Scientist: The target is a nitrite/sulphite reductase 4Fe-4S domain-containing protein from Thermodesulfobacteriota.

Target sequence: MCPGGIGELVLDGPLPYKVKVGISGCRICCCESLMRDIGLIAEKNGWRLSFGGNAASKPKVGELVADRLSDDEAVELIRKTLNYYLKTAKYNTRSARFMERFGIDELRKNVLE

Starting nanobody, numbered sequentially along the chain: EVKLVESGGGLVQPGGSLRLSCAASGSTHSIDILGWYRQTPGKQRDLVADISILGNAIYGDSVKGRFTISRDNTKNTVYLQMNSLKPEDTAVYYCYGRDFNGRPYWGQGTQVTVSS

A model of the two together, with the target as the first chain:
């Protein structure tokens, strides 16, 4: 079941590239979700959100933004993550390439504070 | 490497209150979860409470409504306000941290004793 409000997200501008969202209810079966730009995995104590995955010719596993998220926290953190991405990335840059340059520590600094 | 240092333990009468503090130092940007476990002799450490970087708290059943966890991310410090203390709350309280890779960190422990 998706956290409510993902389909209703309002962003500060256009995305620099397409963003695919994957949602999994099981950590063991979550490989496809981790390969999406935005990945959500249901865990015992909430959602685990990853960013920067890529399933295409240069596969990359998304990096953990945060876990232990309620439905509302997950939706809001996706919004903050995508707003940071659209504000910071050059046009036509996939999230995976963006994360290779900027890194997970910089992302967390800008979206978790 | 992360280091966790607890303070605030001590002796208190039943019905009293204590406030525990735990300061995290070192590579603290990597710490996702901060919290408290407690242990009595011969038993495993039990979750008292923990709190995510976004403020989402989880409490053990025996402390709900009596204990409040809070976190100051600018000071990398977690606090546990313990009210309405009972003799069964007597334990060594350990600060607990977990980084974003799932690696746990433990403090040295602080004794809380609730006795007449």
């Amino acid at each position: 079941m998706c956290p409510g409000g993902i389909g209703e997200l309002v962003l500060d501008g256009p995305l620099p590239y397409k963003v695919k969202v994957g949602i999994s209810g099981c950590r063991i079966c979550c490989c496809e979700s981790l390969m999406r730009d935005i990945g959500l995995i249901a865990e015992k104590n909430g959602w685990r959100l990853s960013f920067g995955g890529n399933a295409a010719s240069k596969p990359k596993v998304g990096e953990l933004v945060a876990d232990r998220l309620s439905d509302d926290e997950a939706v809001e953190l996706i919004r903050k993550t995508l707003n940071y991405y659209l504000k910071t990335a050059k046009y036509n840059t996939r999230s995976a390439r963006f994360m290779e340059r900027f890194g997970i520590d910089e992302l967390r600094k800008n979206v978790l504070e | 490497e992360v280091k966790l240092v607890e303070s605030g333990g001590g002796l208190v009468q039943p019905g009293g209150s204590l406030r525990l503090s735990c300061a995290a130092s070192g590579s603290t940007h990597s710490i996702d979860i901060l919290g408290w476990y407690r242990q009595t002799p011969g038993k495993q450490r039990d979750l008292v409470a923990d709190i995510s970087i976004l403020g989402n708290a989880i409490y053990g059943d025996s402390v709900k409504g009596r204990f409040t966890i809070s976190r100051d991310n600018t000071k990398n410090t977690v606090y546990l306000q313990m009210n309405s203390l009972k003799p069964e709350d007597t334990a060594v309280y350990y600060c607990y941290g977990r980084d974003f890779n799932g690696r746990p960190y433990w403090g040295q422990g602080t004794q809380v004793t609730v006795s007449s």

Colleague: All structures and binding outcomes here are computed predictions, not measurements.

Scientist: Does the first candidate, Leu54 to Gly in the nanobody, tend to improve or spoil binding?

Colleague: It tends to spoil predicted binding. Leu54, in the CDR2 loop, rests against the target's Leu112, and with glycine the complex cannot be modelled reliably. Removing the side chain probably costs a hydrophobic contact and loosens the loop.

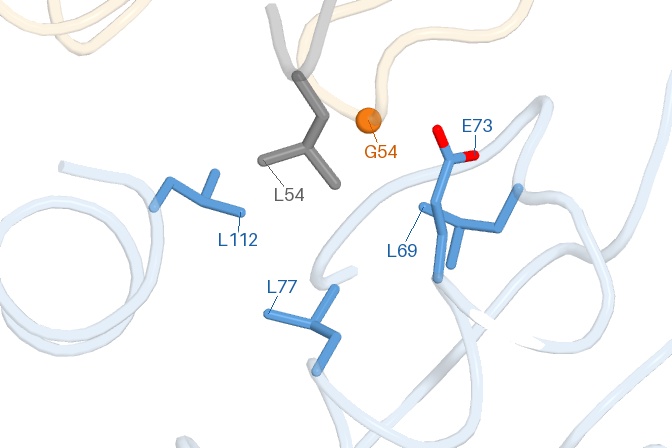
Leu54 to Gly near target Leu69, Glu73, Leu77 and Leu112, with the old side chain gray, the new orange and the target's residues blue. In every panel, a dashed line is a polar contact in that particular model; a bond that most other predictions lack is treated as absent in the text.

Scientist: Is the interaction likely to be reinforced by Ser52 to Arg?

Colleague: No, it is predicted to be undermined. Ser52, also in CDR2, only grazes the target's Arg68. The variant has no dependable placement, but a long, positive side chain could both crowd and repel that arginine.

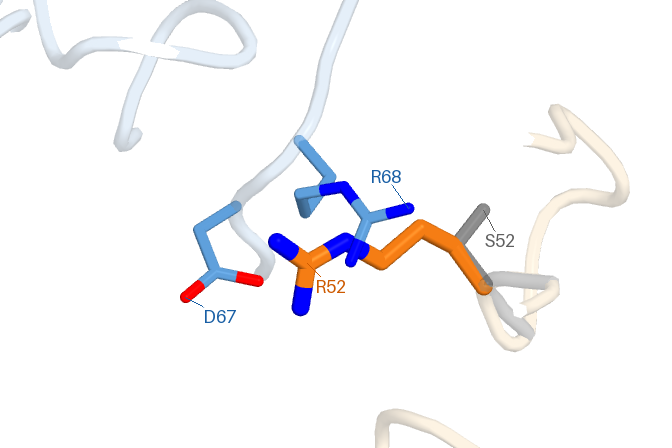
Ser52 to Arg, overlaid on the earlier pose, with target Asp67 and Arg68.

Scientist: Does the Ile33 to Glu candidate retain less affinity than the best design so far?

Colleague: Yes, its predicted affinity is lower. Ile33 in CDR1 lies against the target's Arg68, and no clear binding arrangement emerges without it. Glutamate might seem a natural partner for arginine, but it gives up nonpolar packing and may bring negative charge too near the target's Asp67.

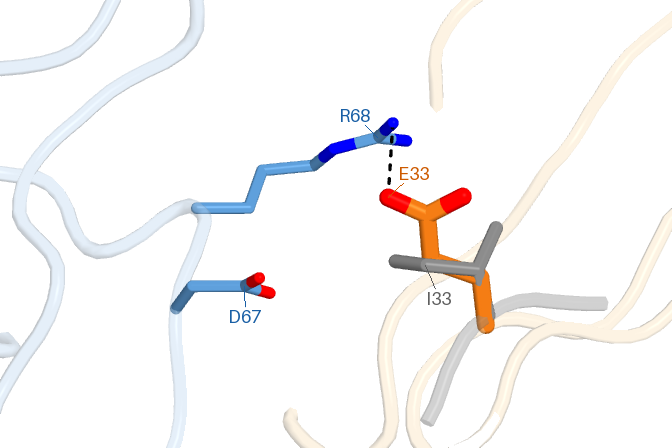
Ile33 to Glu with target Asp67 and Arg68.

Scientist: Can I order His29 to Thr without worrying about losing binding?

Colleague: Predicted binding holds about steady, though the variant's placement is uncertain. His29 in CDR1 merely brushes the target's Asp105, so there may be little to lose. With no gain, we keep the starting design.

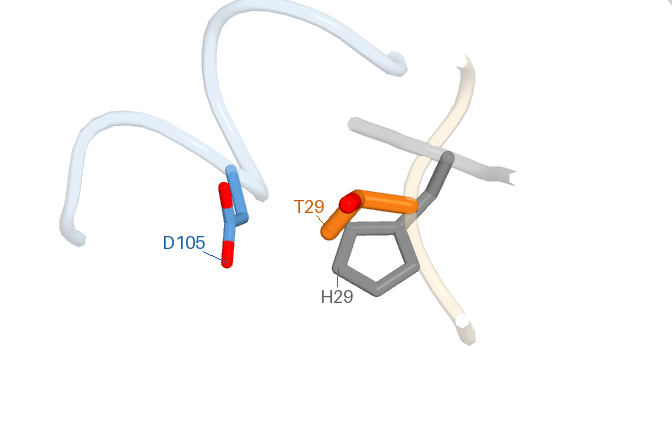
His29 to Thr with target Asp105.

Scientist: Do Leu54 to Glu, Arg98 to Lys and Phe100 to Leu together do anything to binding?

Colleague: Yes, they are predicted to weaken it. Before the swaps, Leu54 touches target Leu112, while in CDR3 Arg98 forms a salt bridge with target Asp67 and Phe100 leans on target Leu64 and Arg108. Afterwards the model finds no convincing fit. Charging a hydrophobic position, shortening the positive side chain or losing the ring could each contribute, and this candidate cannot separate them.

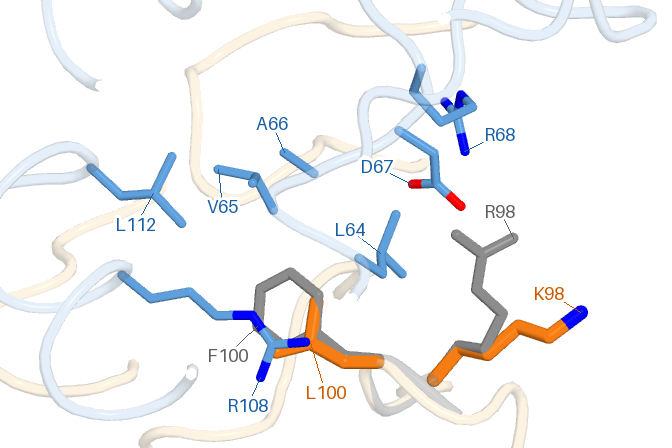
Arg98 to Lys and Phe100 to Leu, overlaid on the earlier pose, with target Leu64, Asp67, Arg68 and Arg108.

Scientist: Does Phe100 to Asn tend to help or hurt?

Colleague: It tends to hurt predicted binding. The phenylalanine ring offers a broad surface to the target's Leu64 and Arg108. Small, polar asparagine presumably cannot replace it, and the modelled complex becomes unreliable.

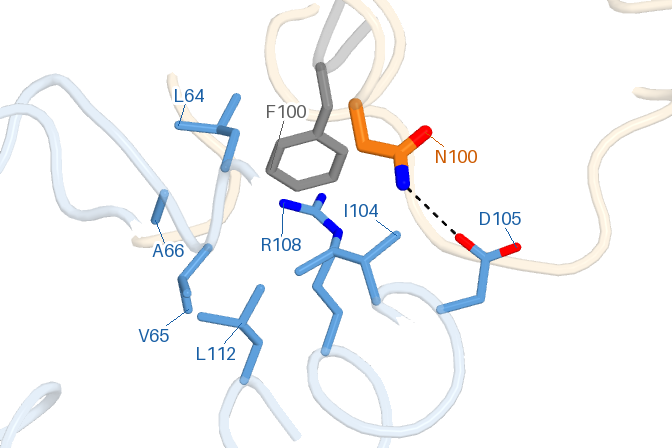
Phe100 to Asn with target Leu64, Arg108 and Leu112.

Scientist: Is the interaction likely to be reinforced by Asp50 to Glu?

Colleague: Yes, it is predicted to be reinforced. Both acids at this CDR2 position form a salt bridge with the target's Arg68, but glutamate is a carbon longer. Elsewhere, the nanobody's Leu54 gains contact with target Leu69 and Glu73, while its Ile58 leaves target Arg68. The extra reach may let the loop settle more favorably while keeping the charge pair. This becomes the best design so far.

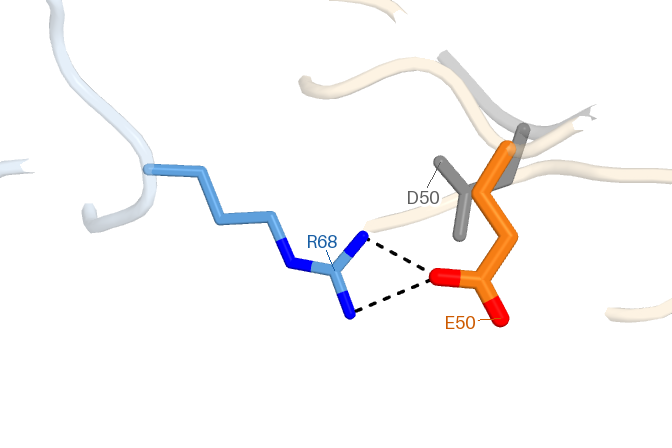
Asp50 to Glu with target Arg68.

Scientist: With Glu50 in place, does the Leu54 to Met candidate retain less affinity?

Colleague: No, its predicted affinity is about the same. Methionine lies against the target's Leu69 and Glu73 just as leucine does, which fits their similar size and hydrophobicity. Leu54 stays for now.

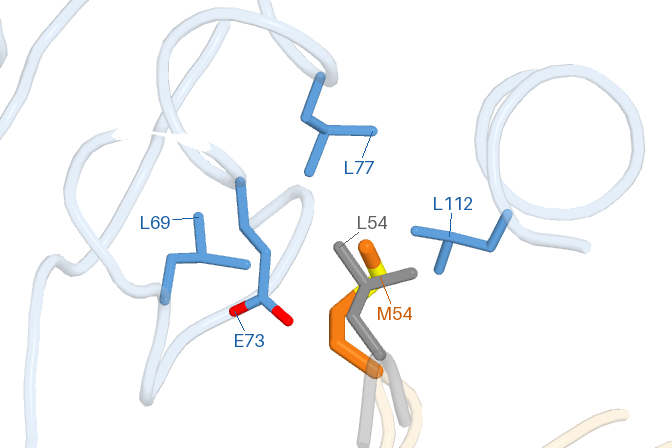
Leu54 to Met with target Leu69, Glu73, Leu77 and Leu112.

Scientist: Can I order Arg98 to Leu without risking binding?

Colleague: No, predicted binding drops sharply. Arg98 pairs with the target's Asp67, although it also sits near the like-charged target Arg68. Leucine removes both attraction and repulsion, and leaves no credible docking arrangement. The salt bridge seems to be worth much more than the repulsion costs.

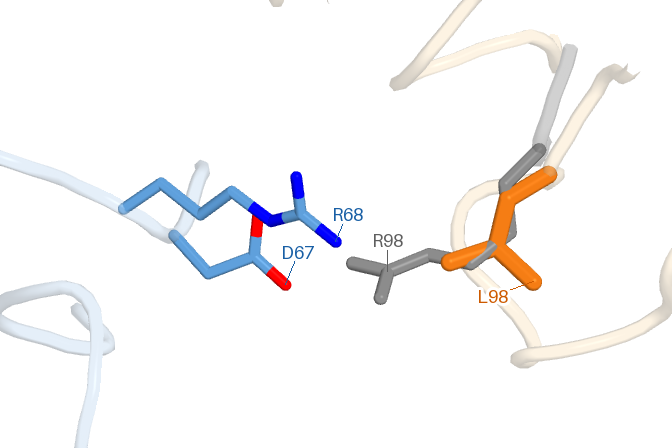
Arg98 to Leu with target Asp67 and Arg68.

Scientist: Does Glu50 to Trp do anything to binding?

Colleague: Yes, it greatly weakens predicted binding, and the placement becomes uncertain. Tryptophan can stack against arginine, but it cannot reproduce Glu50's salt bridge with the target's Arg68, and its bulk may not fit here.

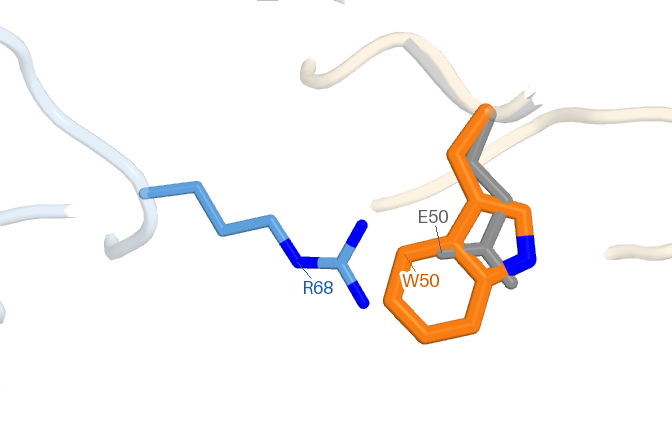
Glu50 to Trp, overlaid on the earlier pose, with target Arg68.

Scientist: Does Asn56 to Gln tend to improve or spoil binding?

Colleague: It spoils predicted binding badly. Asn56 in CDR2 hydrogen-bonds to the backbone of the target's Arg68, and the glutamine version has no well-defined fit. The amide is the same, but it sits a carbon farther out. A backbone partner has little freedom to adjust, so the length probably has to be exact.

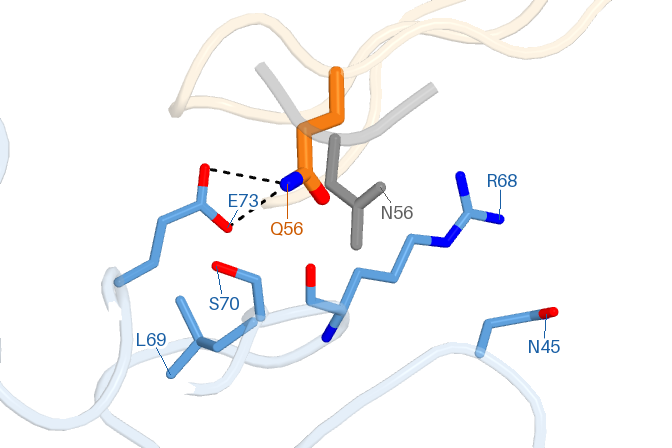
Asn56 to Gln with target Asn45, Arg68, Ser70 and Glu73.

Scientist: Is the interaction likely to be reinforced by combining His29 to Phe, Asp32 to Leu and Leu54 to Met?

Colleague: Yes, the prediction is a stronger interaction. In the Glu50 design, His29 rests on the target's Asp105 and Lys109, whereas Phe29 lies across target Arg108, Lys109, Leu112 and Glu113. Asp32 in CDR1 sits near the like-charged target Asp67, whereas Leu32 sheds that charge and meets target Ala66. Met54 keeps target Leu69 and Glu73 and also reaches Leu77 and Leu112.

Around them, the nanobody's Ser52 gains a hydrogen bond to the backbone of target Arg68. Its Asn56 gains one to the backbone of target Asn45, and another from its own backbone to target Glu73. Its Phe100 loses touch with target Leu64.

More nonpolar contact and less repulsion plausibly explain the gain, but no single swap can take the credit. Met54 alone is neutral, so the CDR1 swaps probably matter, separately or in concert with it. All three carry into the best design so far.

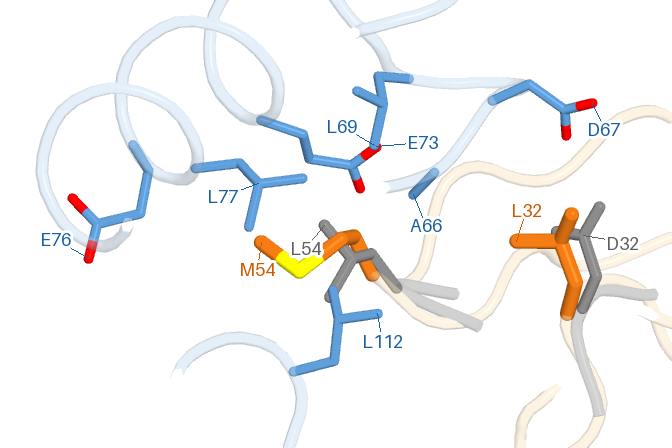
Asp32 to Leu and Leu54 to Met with target Ala66, Asp67, Leu69, Glu73, Leu77 and Leu112.

Scientist: Does the Pro104 to Lys candidate retain less affinity than that design?

Colleague: No, it is predicted to hold more. Neither proline nor lysine at this CDR3 position makes lasting contact with the target, so the contacts do not explain the gain. A change in loop flexibility or overall charge is only a guess. Lys104 joins the best design so far.

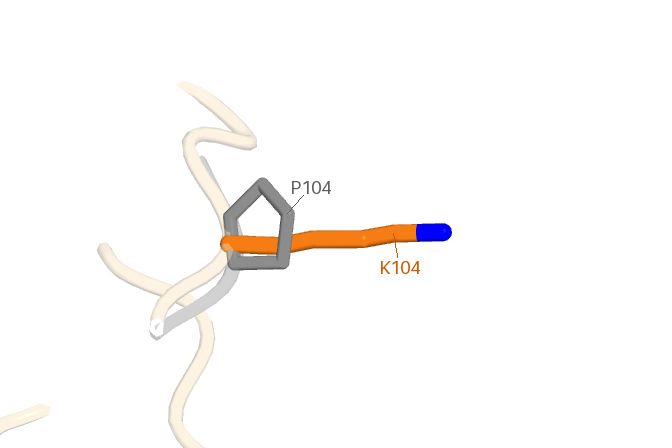
Pro104 to Lys, with no target residue close enough to be drawn.

Scientist: Can I order Glu50 to Gln without worrying about binding?

Colleague: No, expect a steep drop in predicted binding. Glutamine has nearly the shape of glutamate but lacks the charge for a salt bridge with the target's Arg68, and the modelled fit becomes doubtful. Taken with aspartate and tryptophan, this suggests that negative charge is the main requirement here and length a refinement.

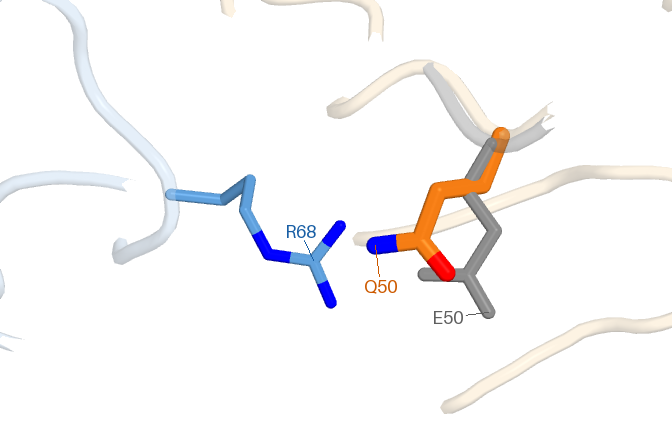
Glu50 to Gln, overlaid on the earlier pose, with target Arg68.

Scientist: Does Met54 to Val do anything to binding?

Colleague: Yes, it weakens predicted binding greatly. Met54 spans the target's Leu69, Glu73, Leu77 and Leu112, while the valine version has no trustworthy placement. Valine is hydrophobic too, but short and branched next to the backbone, so it probably lacks the reach of leucine or methionine.

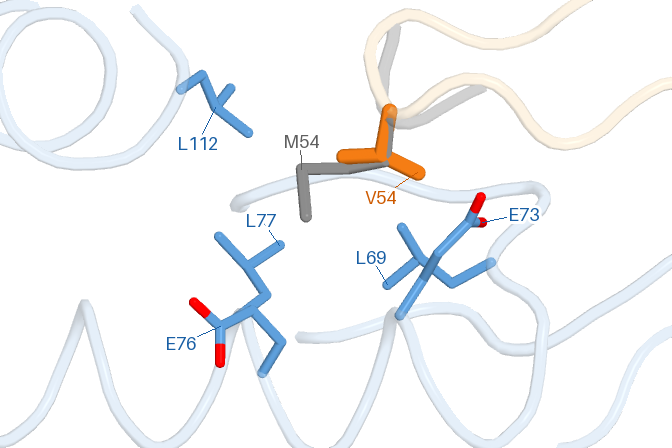
Met54 to Val, overlaid on the earlier pose, with target Leu69, Glu73, Leu77 and Leu112.

Scientist: Do Ser52 to Tyr, Met54 to Tyr and Asn56 to Trp together tend to improve or spoil binding?

Colleague: They spoil predicted binding severely. Ser52 and Asn56 normally hydrogen-bond to the target's backbone, with Asn56 also touching target Ser70 and Glu73, and Met54 covers the target's leucine patch. With the aromatic replacements, no reliable complex emerges. Large rings probably crowd this closely fitted loop and disrupt its hydrogen bonds, though their individual effects are unknown.

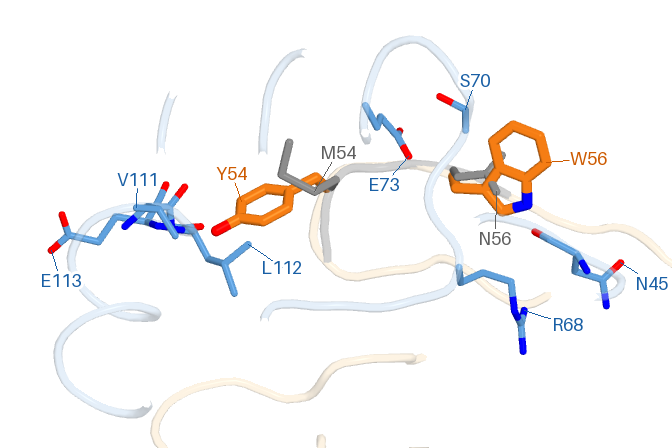
Met54 to Tyr and Asn56 to Trp, overlaid on the earlier pose, with target Asn45, Arg68, Ser70, Glu73 and Leu112.

Scientist: Is the interaction likely to be reinforced by Arg98 to Glu?

Colleague: No, it is predicted to be heavily undermined, and the placement is unresolved. Glutamate could in principle attract the target's Arg68, but it replaces the salt bridge to target Asp67 with a likely repulsion. As with leucine, losing that pairing appears to dominate.

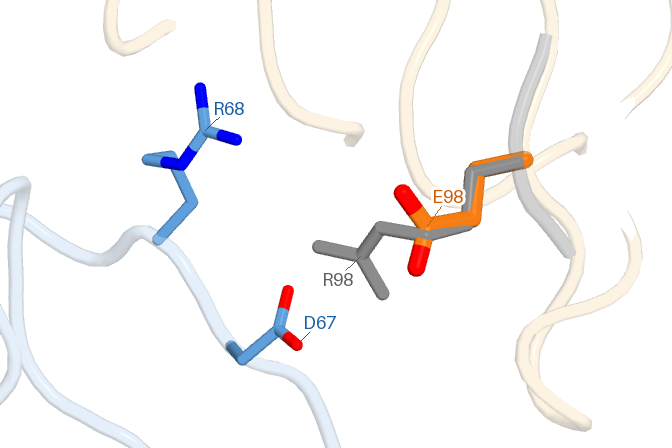
Arg98 to Glu, overlaid on the earlier pose, with target Asp67 and Arg68.

Scientist: Does a candidate with Ser52 to Asp, Gly55 to Asn and Phe100 to Tyr retain less affinity?

Colleague: Yes, far less in the predictions. Beforehand, Ser52 hydrogen-bonds to the backbone of target Arg68, Gly55 in CDR2 just skims target Glu73, and Phe100 rests on target Arg108 and Leu112. The variant yields no dependable fit. Aspartate may lose the hydrogen bond, asparagine may strain a turn suited to glycine, or tyrosine's hydroxyl may be awkward to bury, but we cannot tell which matters.

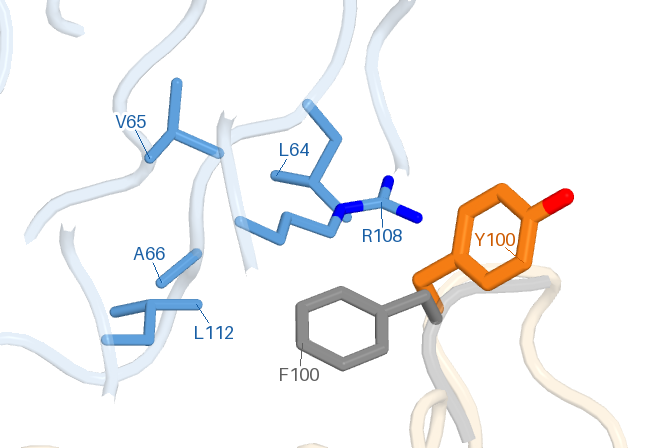
Phe100 to Tyr, overlaid on the earlier pose, with target Leu64, Arg108 and Leu112.

Scientist: Which design is best overall?

Colleague: The one carrying His29 to Phe, Asp32 to Leu, Asp50 to Glu, Leu54 to Met and Pro104 to Lys. Its predicted binding is far better than the starting design's, and its interface is modelled with confidence.

Final sequence: EVKLVESGGGLVQPGGSLRLSCAASGSTFSILILGWYRQTPGKQRDLVAEISIMGNAIYGDSVKGRFTISRDNTKNTVYLQMNSLKPEDTAVYYCYGRDFNGRKYWGQGTQVTVSS

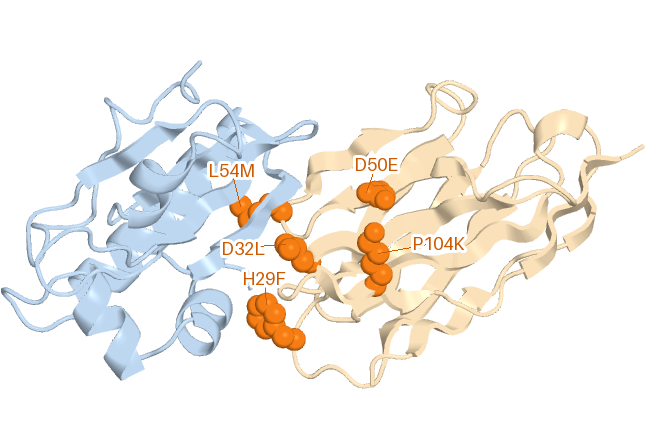
The whole final complex, with the target pale blue, the nanobody pale orange and side chains that differ from the start as orange spheres.

Scientist: So what does this target want from a binder?

Colleague: The predictions favor complementary charges against the target's strand at Asp67 and Arg68. The nanobody supplies Arg98 for the former and an acid at position 50, preferably glutamate, for the latter. Compact, polar Ser52 and Asn56 hydrogen-bond to the nearby target backbone.

Around that polar center, they favor nonpolar packing. Methionine or leucine at nanobody position 54 reaches the target's patch of Leu69, Leu77 and Leu112, with Ile53 also on Leu112. Ile33 lies against target Arg68, and Phe100 against target Arg108 and Leu112. Phe29 on the target's helix at Arg108 and Lys109, and Leu32 on target Ala66, are supported only as part of a combination. Lys104 is favored for reasons that remain unclear.

The predictions argue against neutralizing nanobody position 50, removing or reversing the charge at 98, shortening 54, lengthening 56, putting an acid at 33 or arginine at 52, replacing Phe100 with a small polar residue, and loading CDR2 with several large aromatic rings at once.